Varying a nanobody against the TRAM domain of RimO

The surface we are looking at is a set of β-strands and their adjoining loops, where a small hydrophobic patch lies among threonines, serines and acidic side chains. It belongs to the TRAM domain of RimO, the ribosomal protein uS12 methylthiotransferase of Desulfosudis oleivorans, and a nanobody of 121 residues covers it.

Here is the target: AKRVGSREPVLVEEKAEDGLFFGRAWFQAPEVDGDVCFSGAGDYAPGDRVSVRITGASAYDLTGEAQ

And here is the starting nanobody: EVKLVESGGGLVQPGGSLRLSCAASGRGFSIILDGWYRQTPGKQRDLVAGIDISGSTKYGDSVKGRFTISRDNTKNTVYLQMNSLKPEDTAVYYCAAVVRLFDTGRLELYWGQGTQVTVSS

Predicted structure:
């Protein structure tokens, strides 16, 4: 619920398309856990850690934009 | 099984408008991101517009101010309103969706088959 607008570290798991990535977020507060779908201009690879501004959230999923 | 079906493409004069629709059907998933991409022959697929879980939108630079993405959650349908069309907007437009599959718990990206938009006098 408080996650929208925050910047979170995301571990990249997969490039889904040019500019679109899936990953996992680590939170110190466990209100929102799970997968992150984020966009970004960078050439991120699985295993990279990327700062992502969260733009949307559901119970299990986050969306965001790489910073 | 997730299926995306685009409609609304066609031939239009410069300055004209089209509205594309993409209906998602099937069971066992939830949609967390919808988008429209376009592709011309010999080029990579480009993002046109996206809309996320919270309704936050993003647009490609060349379409800002002319195109509007929206979503009707009651119909599982996403729309692209394209105004002030230019010849350079000519492309195949693809609906895309990132979904969570209930049976695997995983995110996956699905594509429609595409709809042709041609802007020509």
């Amino acid at each position: 619920a408080k996650r929208v607008g925050s910047r979170e570290p995301v571990l990249v798991e997969e490039k889904a398309e040019d500019g679109l990535f899936f990953g996992r977020a680590w939170f110190q507060a466990p209100e929102v856990d799970g997968d992150v779908c984020f966009s970004g201009a960078g050439d991120y690879a699985p295993g990279d850690r990327v700062s992502v501004r969260i733009t949307g959230a559901s119970a299990y999923d986050l969306t965001g934009e790489a910073q | 099984e997730v299926k995306l079906v685009e409609s609304g493409g066609g031939l239009v004069q410069p300055g004209g408008s089209l509205r594309l629709s993409c209906a998602a059907s099937g069971r066992g998933f939830s949609i967390i991101l919808d988008g429209w991409y376009r592709q011309t022959p010999g080029k990579q697929r480009d993002l046109v517009a996206g809309i996320d879980i919270s309704g936050s939108t993003k647009y490609g630079d060349s379409v800002k101010g002319r195109f509007t993405i929206s979503r009707d959650n009651t119909k599982n349908t996403v729309y692209l309103q394209m105004n002030s069309l230019k010849p350079e907007d000519t492309a195949v437009y693809y609906c895309a969706a990132v979904v969570r599959l209930f049976d695997t718990g995983r995110l996956e990206l699905y594509w429609g088959q595409g709809t042709q938009v041609t802007v020509s006098s």

Residues are numbered sequentially along each chain, without an antibody scheme. Every structure and effect on binding here is a prediction, presumably a reasonable guess, and none has been measured. Each variant is made from the best design so far, which I call the template, and is compared with it. Mutations are always in the nanobody.

We begin with Asp52 to Tyr and Lys58 to Arg in CDR2, plus Arg100 to Lys in CDR3. Asp52 hydrogen-bonds to the target's Thr55 and Thr63, Lys58 bonds to its Ser39 and Glu65, and Arg100 forms salt bridges with its Asp35 and Asp61. The variant ranks lower and cannot be placed reliably. Two mutations preserve charge, so my suspicion falls on the bulky tyrosine, though it is not tested alone.

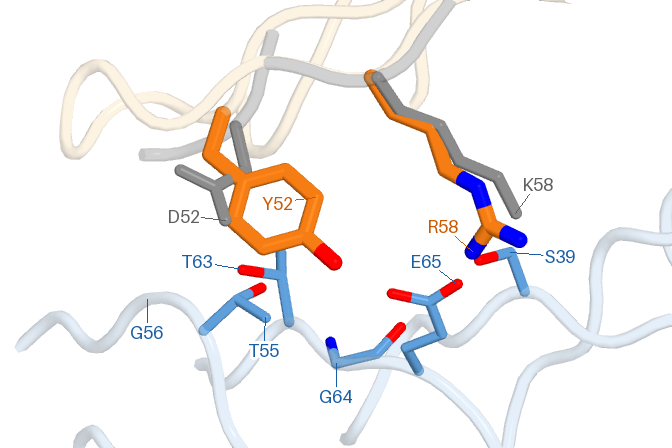
Asp52 to Tyr and Lys58 to Arg, overlaid on the template's pose, with old side chains gray, new ones orange, and target residues including Ser39, Thr55, Thr63 and Glu65 blue. Here and below, any dashes link polar atoms that lie close in one sampled model; some don't hold up in repeat predictions, and the text doesn't count them.

Next come Arg100 to Tyr and Glu108 to Trp, both in CDR3. The arginine pairs with those two target aspartates, while the glutamate only grazes the target's Phe22. Together the mutations are predicted to weaken binding. No dependable pose emerges, but tyrosine has no positive charge with which to keep the salt bridges.

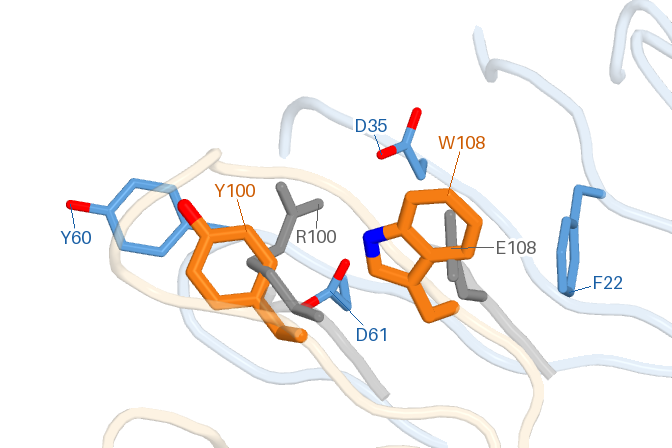
Arg100 to Tyr and Glu108 to Trp on the template's pose, with target Phe22, Asp35 and Asp61.

Now take Asp52 to Asn with Val98 to Gln. Asp52 holds the two target threonines, and Val98, in CDR3, rests on the target's Phe22 and Cys37. This ranks lower, with its placement uncertain. A polar amide may suit that hydrophobic patch poorly, and asparagine may be a poorer partner for the threonine hydroxyls.

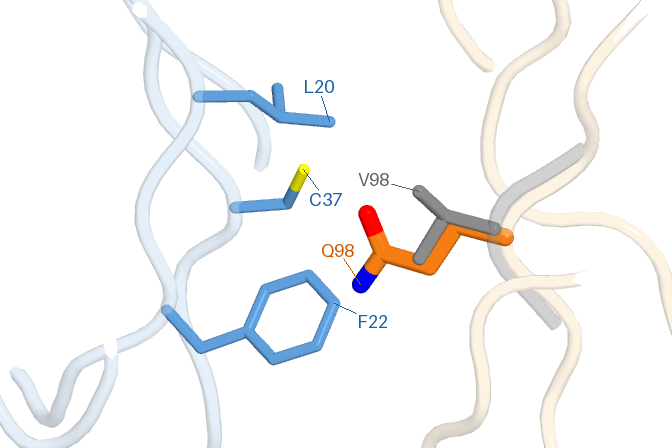
Val98 to Gln on the template's pose, with target Leu20, Phe22 and Cys37.

Another variant combines Ile53 to Phe with Arg100 to Tyr. Ile53, in CDR2, lies against the target's Ala57, Ser58, Asp61 and Thr63, and Arg100 bridges the acidic pair. Predicted binding weakens, and the geometry is unclear. The missing charge is again a plausible cause, although the larger ring at 53 could contribute.

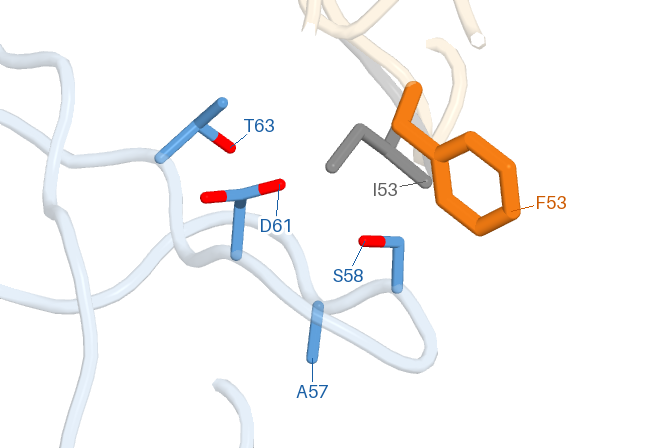
Ile53 to Phe beside target Ala57, Ser58, Asp61 and Thr63.

What about Ser54 to His, Leu107 to Tyr and Leu109 to Tyr? Ser54, in CDR2, brushes the target around Gly56. In CDR3, Leu107 covers the target's Phe22 and Asp35, and Leu109 its Ala16 and Leu20. The combination ranks lower and yields no trustworthy structure. All three side chains grow, so crowding is a reasonable guess.

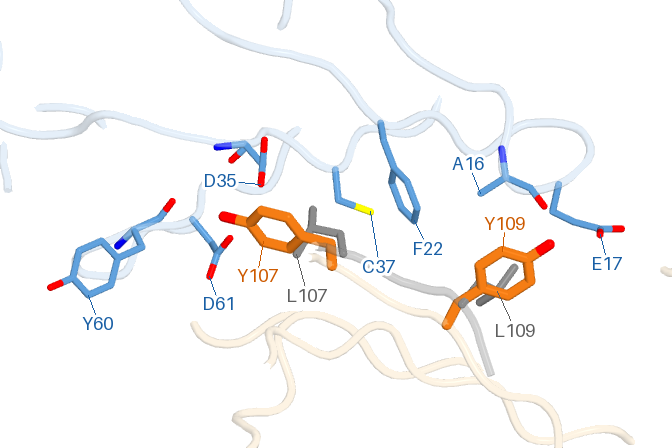
Leu107 to Tyr and Leu109 to Tyr on the template's pose, with target Ala16, Phe22 and Asp35.

We turn to Asp34 to Asn, Ser54 to Gly and Lys58 to His. Asp34, in CDR1, has no consistent contact, and Ser54 touches only lightly. Lys58 has its hydrogen bond to the target's Ser39 and a salt bridge to its Glu65. This variant ranks higher and becomes the template. Asn34 still has no steady partner, Gly54 skims the surface, and His58 packs against Ser39 without the salt bridge. The nanobody's Tyr37 and Ser56 gain contacts with target Glu17 and Thr55, respectively. Removing a negative charge near an acidic target may help, as may a more pliable CDR2, but no one mutation can take the credit.

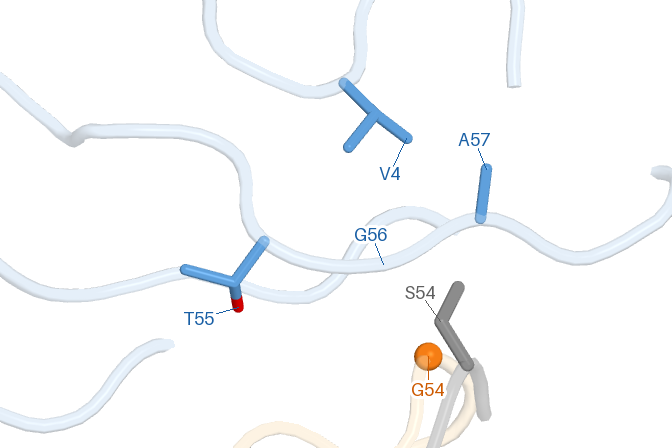
Ser54 to Gly with target Val4, Thr55, Gly56 and Ala57.

On this template we have Ile32 to Thr in CDR1 and Arg106 to Lys in CDR3. Ile32 leans on the target's Asp61, and Arg106 just reaches its Glu14. The pair is predicted to weaken binding. Thr32 makes a hydrogen bond to Asp61, while Lys106 has no lasting contact. A new hydrogen bond must compete with water, and this one may not repay the lost packing.

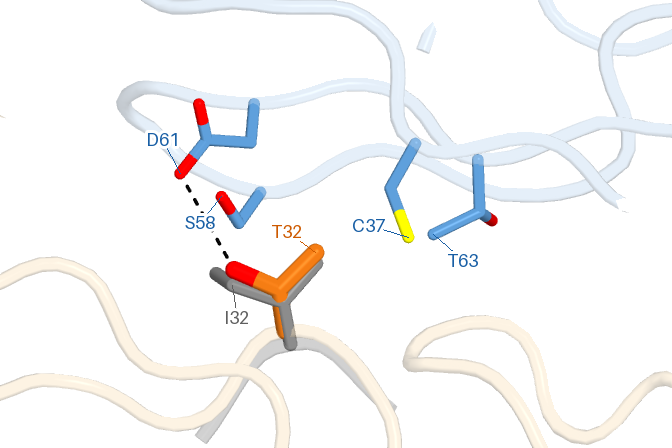
Ile32 to Thr with target Cys37, Ser58, Asp61 and Thr63.

Consider Ile53 to His with Gly54 to Asp. Here Ile53 sits against the target's Ala57, Ser58 and Thr63, and Gly54 lightly meets its Thr55 and Gly56. The result ranks lower. Both new residues hydrogen-bond to the backbone of target Ala57, but position 53 no longer packs against Ala57 or Thr63. That loss, or the added negative charge, may outweigh the new bonds.

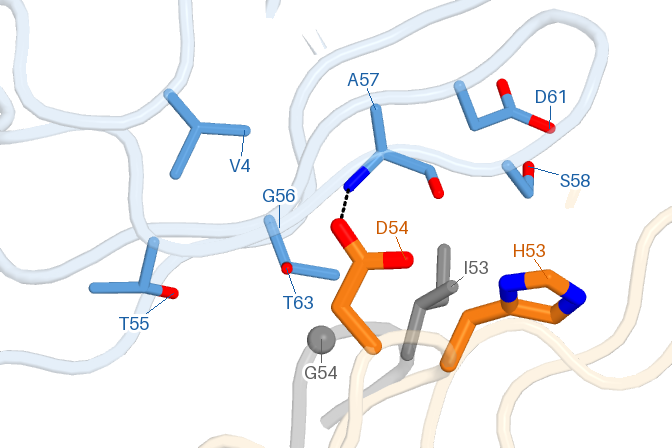
Ile53 to His and Gly54 to Asp with target Gly56, Ala57, Ser58 and Thr63.

Ile53 to Tyr changes that same isoleucine on its own. Binding is predicted to weaken. The tyrosine keeps the target's Ala57 and Ser58 but loses its Thr63, which suggests that a compact, branched side chain fits this spot better than a ring.

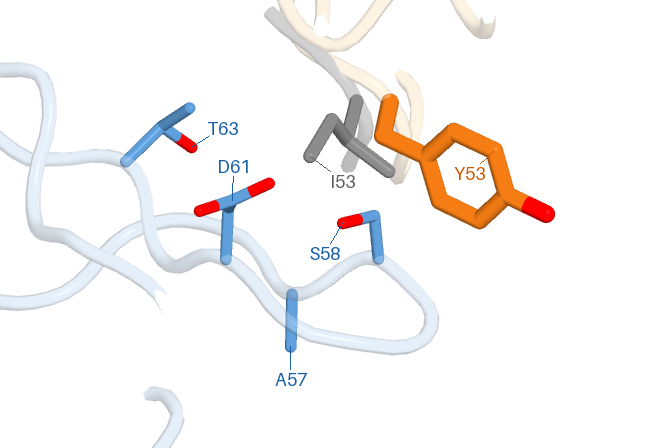
Ile53 to Tyr against target Ala57, Ser58 and Thr63.

Then we have Asp52 to Tyr with Ile53 to Gln, replacing neighbors that both touch the target's Thr63. This ranks far lower, with no pose we can rely on. It probably disturbs both the aspartate's hydrogen bonds and the nonpolar packing beside them.

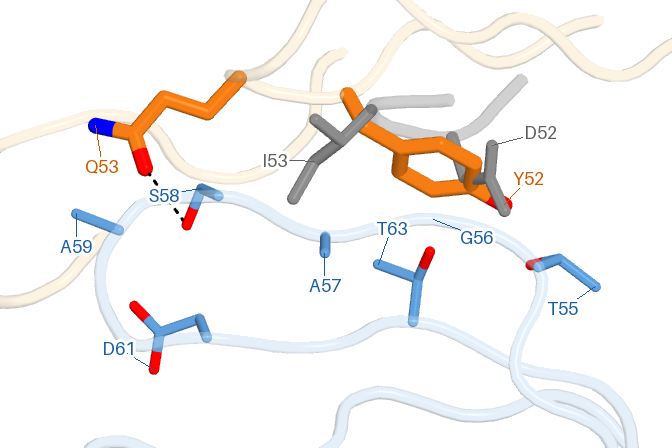
Asp52 to Tyr and Ile53 to Gln with target Thr55, Ala57, Ser58 and Thr63.

Asp52 to Tyr also comes paired with Arg100 to His, altering the partners of the target's threonine pair and aspartate pair. Predicted binding is much weaker, and the new contacts cannot be read with confidence. Tyrosine lacks the carboxylate, and histidine is shorter than arginine and mostly neutral, so both polar anchors may be gone.

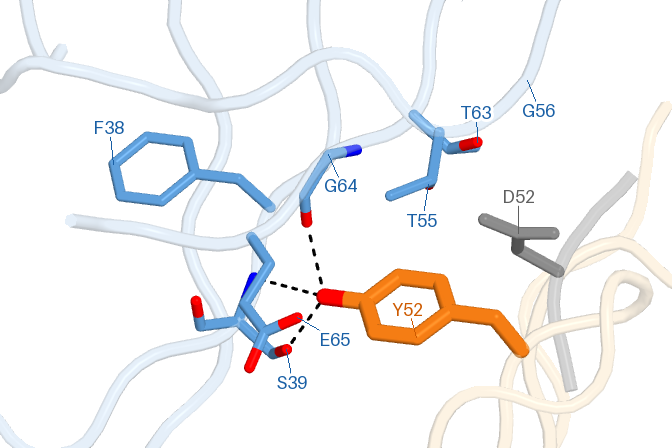
Asp52 to Tyr with target Ser39, Thr55, Thr63 and Glu65.

Now look at Ser56 to Asn with Arg100 to Lys. Ser56, in CDR2, rests on the target's Thr55, and Arg100 still bridges its Asp35 and Asp61. The variant ranks higher, and both mutations carry forward. Asn56 keeps Thr55 and adds a hydrogen bond to target Glu65. Lys100 retains both salt bridges and packs against Asp61, and the nanobody's Tyr37 picks up target Asp18. The gain may come from adding contacts while preserving the charge. Notice that Lys100 also appeared in our first variant, whose loss more likely came from its companions.

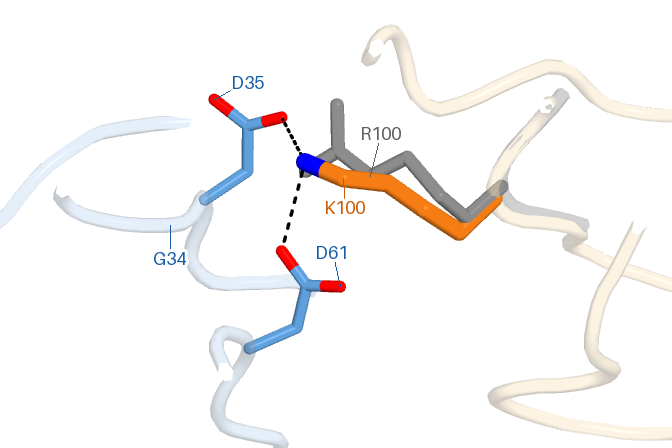
Arg100 to Lys with target Gly34, Asp35 and Asp61.

The next pair is Thr57 to Lys and Val98 to Leu. Thr57, in CDR2, scarcely meets the target's Glu65, whereas Val98 sits on its Phe22 and Cys37. This ranks far lower, and the binding arrangement is unresolved. Leucine is still hydrophobic, so its extra size may be the trouble, though the lysine cannot be excluded.

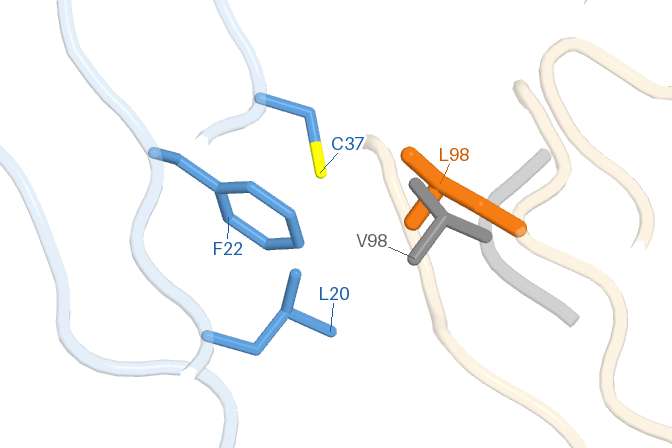
Val98 to Leu with target Leu20, Phe22 and Cys37.

His58 to Phe is a single change to the ring lying against the target's Ser39. It is predicted to strengthen binding and enters the template. Phe58 keeps that contact. Elsewhere, the nanobody's Leu47 gains packing against target Asp18, while its Leu109 loses target Leu20. A more hydrophobic ring may be easier to bury here, since it has no polar nitrogens to satisfy.

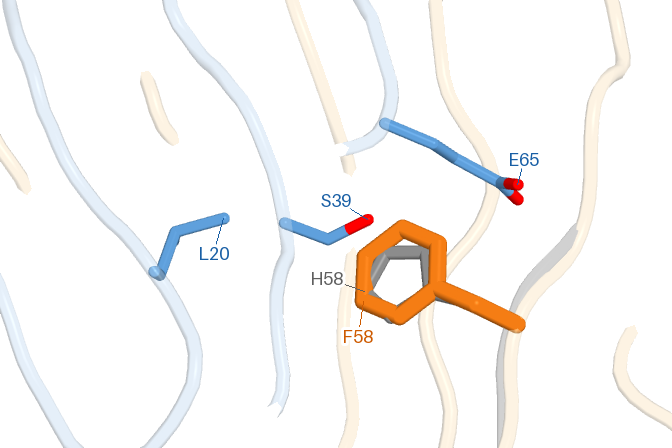
His58 to Phe with target Leu20, Ser39 and Glu65.

From there, take Phe58 to Val with Val98 to Ile, changing the residues over the target's Ser39 and over its Phe22 and Cys37. The variant ranks far lower and has no convincing pose. Valine may be too short at 58, isoleucine too large at 98, or both.

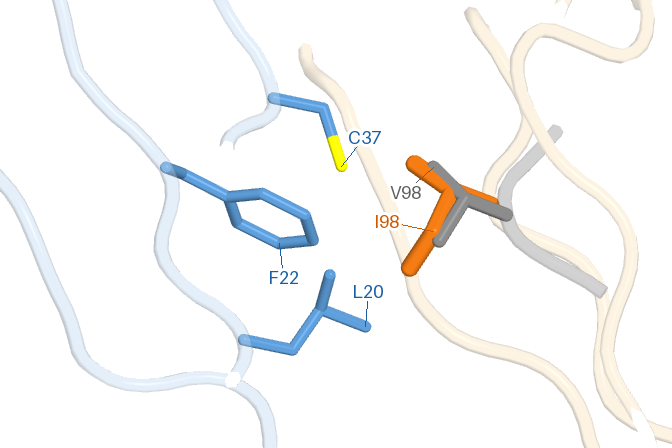
Val98 to Ile with target Leu20, Phe22 and Cys37.

Asn34 to Asp and Asn56 to Ser restore two starting residues. Asn34 has no regular contact, while Asn56 touches the target's Thr55 and bonds to its Glu65. The ranking is essentially unchanged, and the template stays. Ser56 keeps Thr55 but loses the hydrogen bond, and the nanobody's Asp52 adds packing against Thr55. Unless their effects cancel, neither asparagine matters much, which hints that their companion mutations supplied the earlier gains.

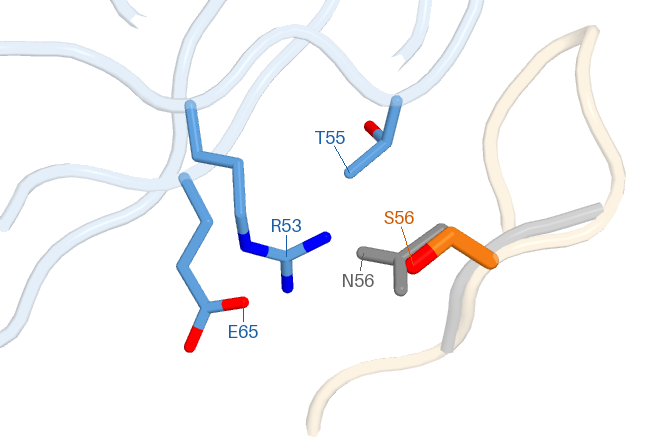
Asn56 to Ser with target Arg53, Thr55 and Glu65.

Phe58 to Leu replaces the ring on the target's Ser39 with a branched side chain. This is predicted to weaken binding greatly. Leu58 hardly reaches Ser39. The nanobody's Leu109 regains target Leu20, but its Leu33 loses that residue, and target Asp18 loses both packing from nanobody Tyr37 and a backbone hydrogen bond with nanobody Leu47. Hydrophobicity alone seems insufficient, and a flat ring may help seat the whole binder.

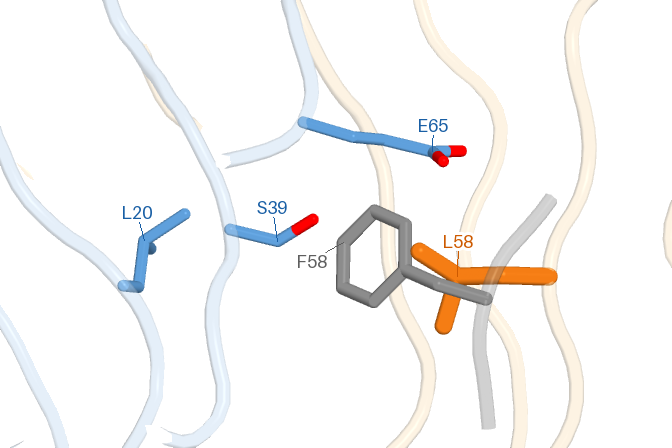
Phe58 to Leu with target Leu20, Ser39 and Glu65.

The best design overall therefore carries Asp34 to Asn, Ser54 to Gly, Ser56 to Asn, Lys58 to Phe and Arg100 to Lys. It ranks far higher than the start, and its interface is predicted with confidence.

Here is its sequence: EVKLVESGGGLVQPGGSLRLSCAASGRGFSIILNGWYRQTPGKQRDLVAGIDIGGNTFYGDSVKGRFTISRDNTKNTVYLQMNSLKPEDTAVYYCAAVVKLFDTGRLELYWGQGTQVTVSS

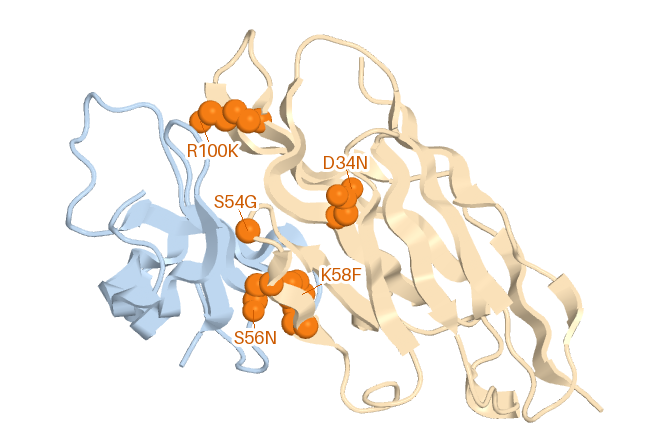
The final complex, with the target pale blue, the nanobody pale orange and side chains that differ from the start as orange spheres.

So what does this target want? In CDR2, the predictions favor phenylalanine at 58 over the target's Ser39 and isoleucine at 53 against its Ala57 and Ser58, the two preferences supported by single mutations. Less directly, they favor aspartate at 52 for the target's Thr55 and Thr63, a small valine at 98 on its Phe22 and Cys37, and a positive charge at 100. In the final model, that lysine pairs with target Asp61 and hydrogen-bonds to the backbone of target Asp33. Around these, the nanobody's leucines at 33, 107 and 109 add packing, and its framework residues Tyr37, Leu47 and Trp111 cover the target's Glu17 and Asp18. Nanobody positions 34 and 56 appear more tolerant.

The predictions argue against an aliphatic residue at 58 or a ring at 53 and, more tentatively, against enlarging 52 or 98 or neutralizing 100. On this surface they favor a close fit of shape, and an extra hydrogen bond does not appear to make up for lost packing.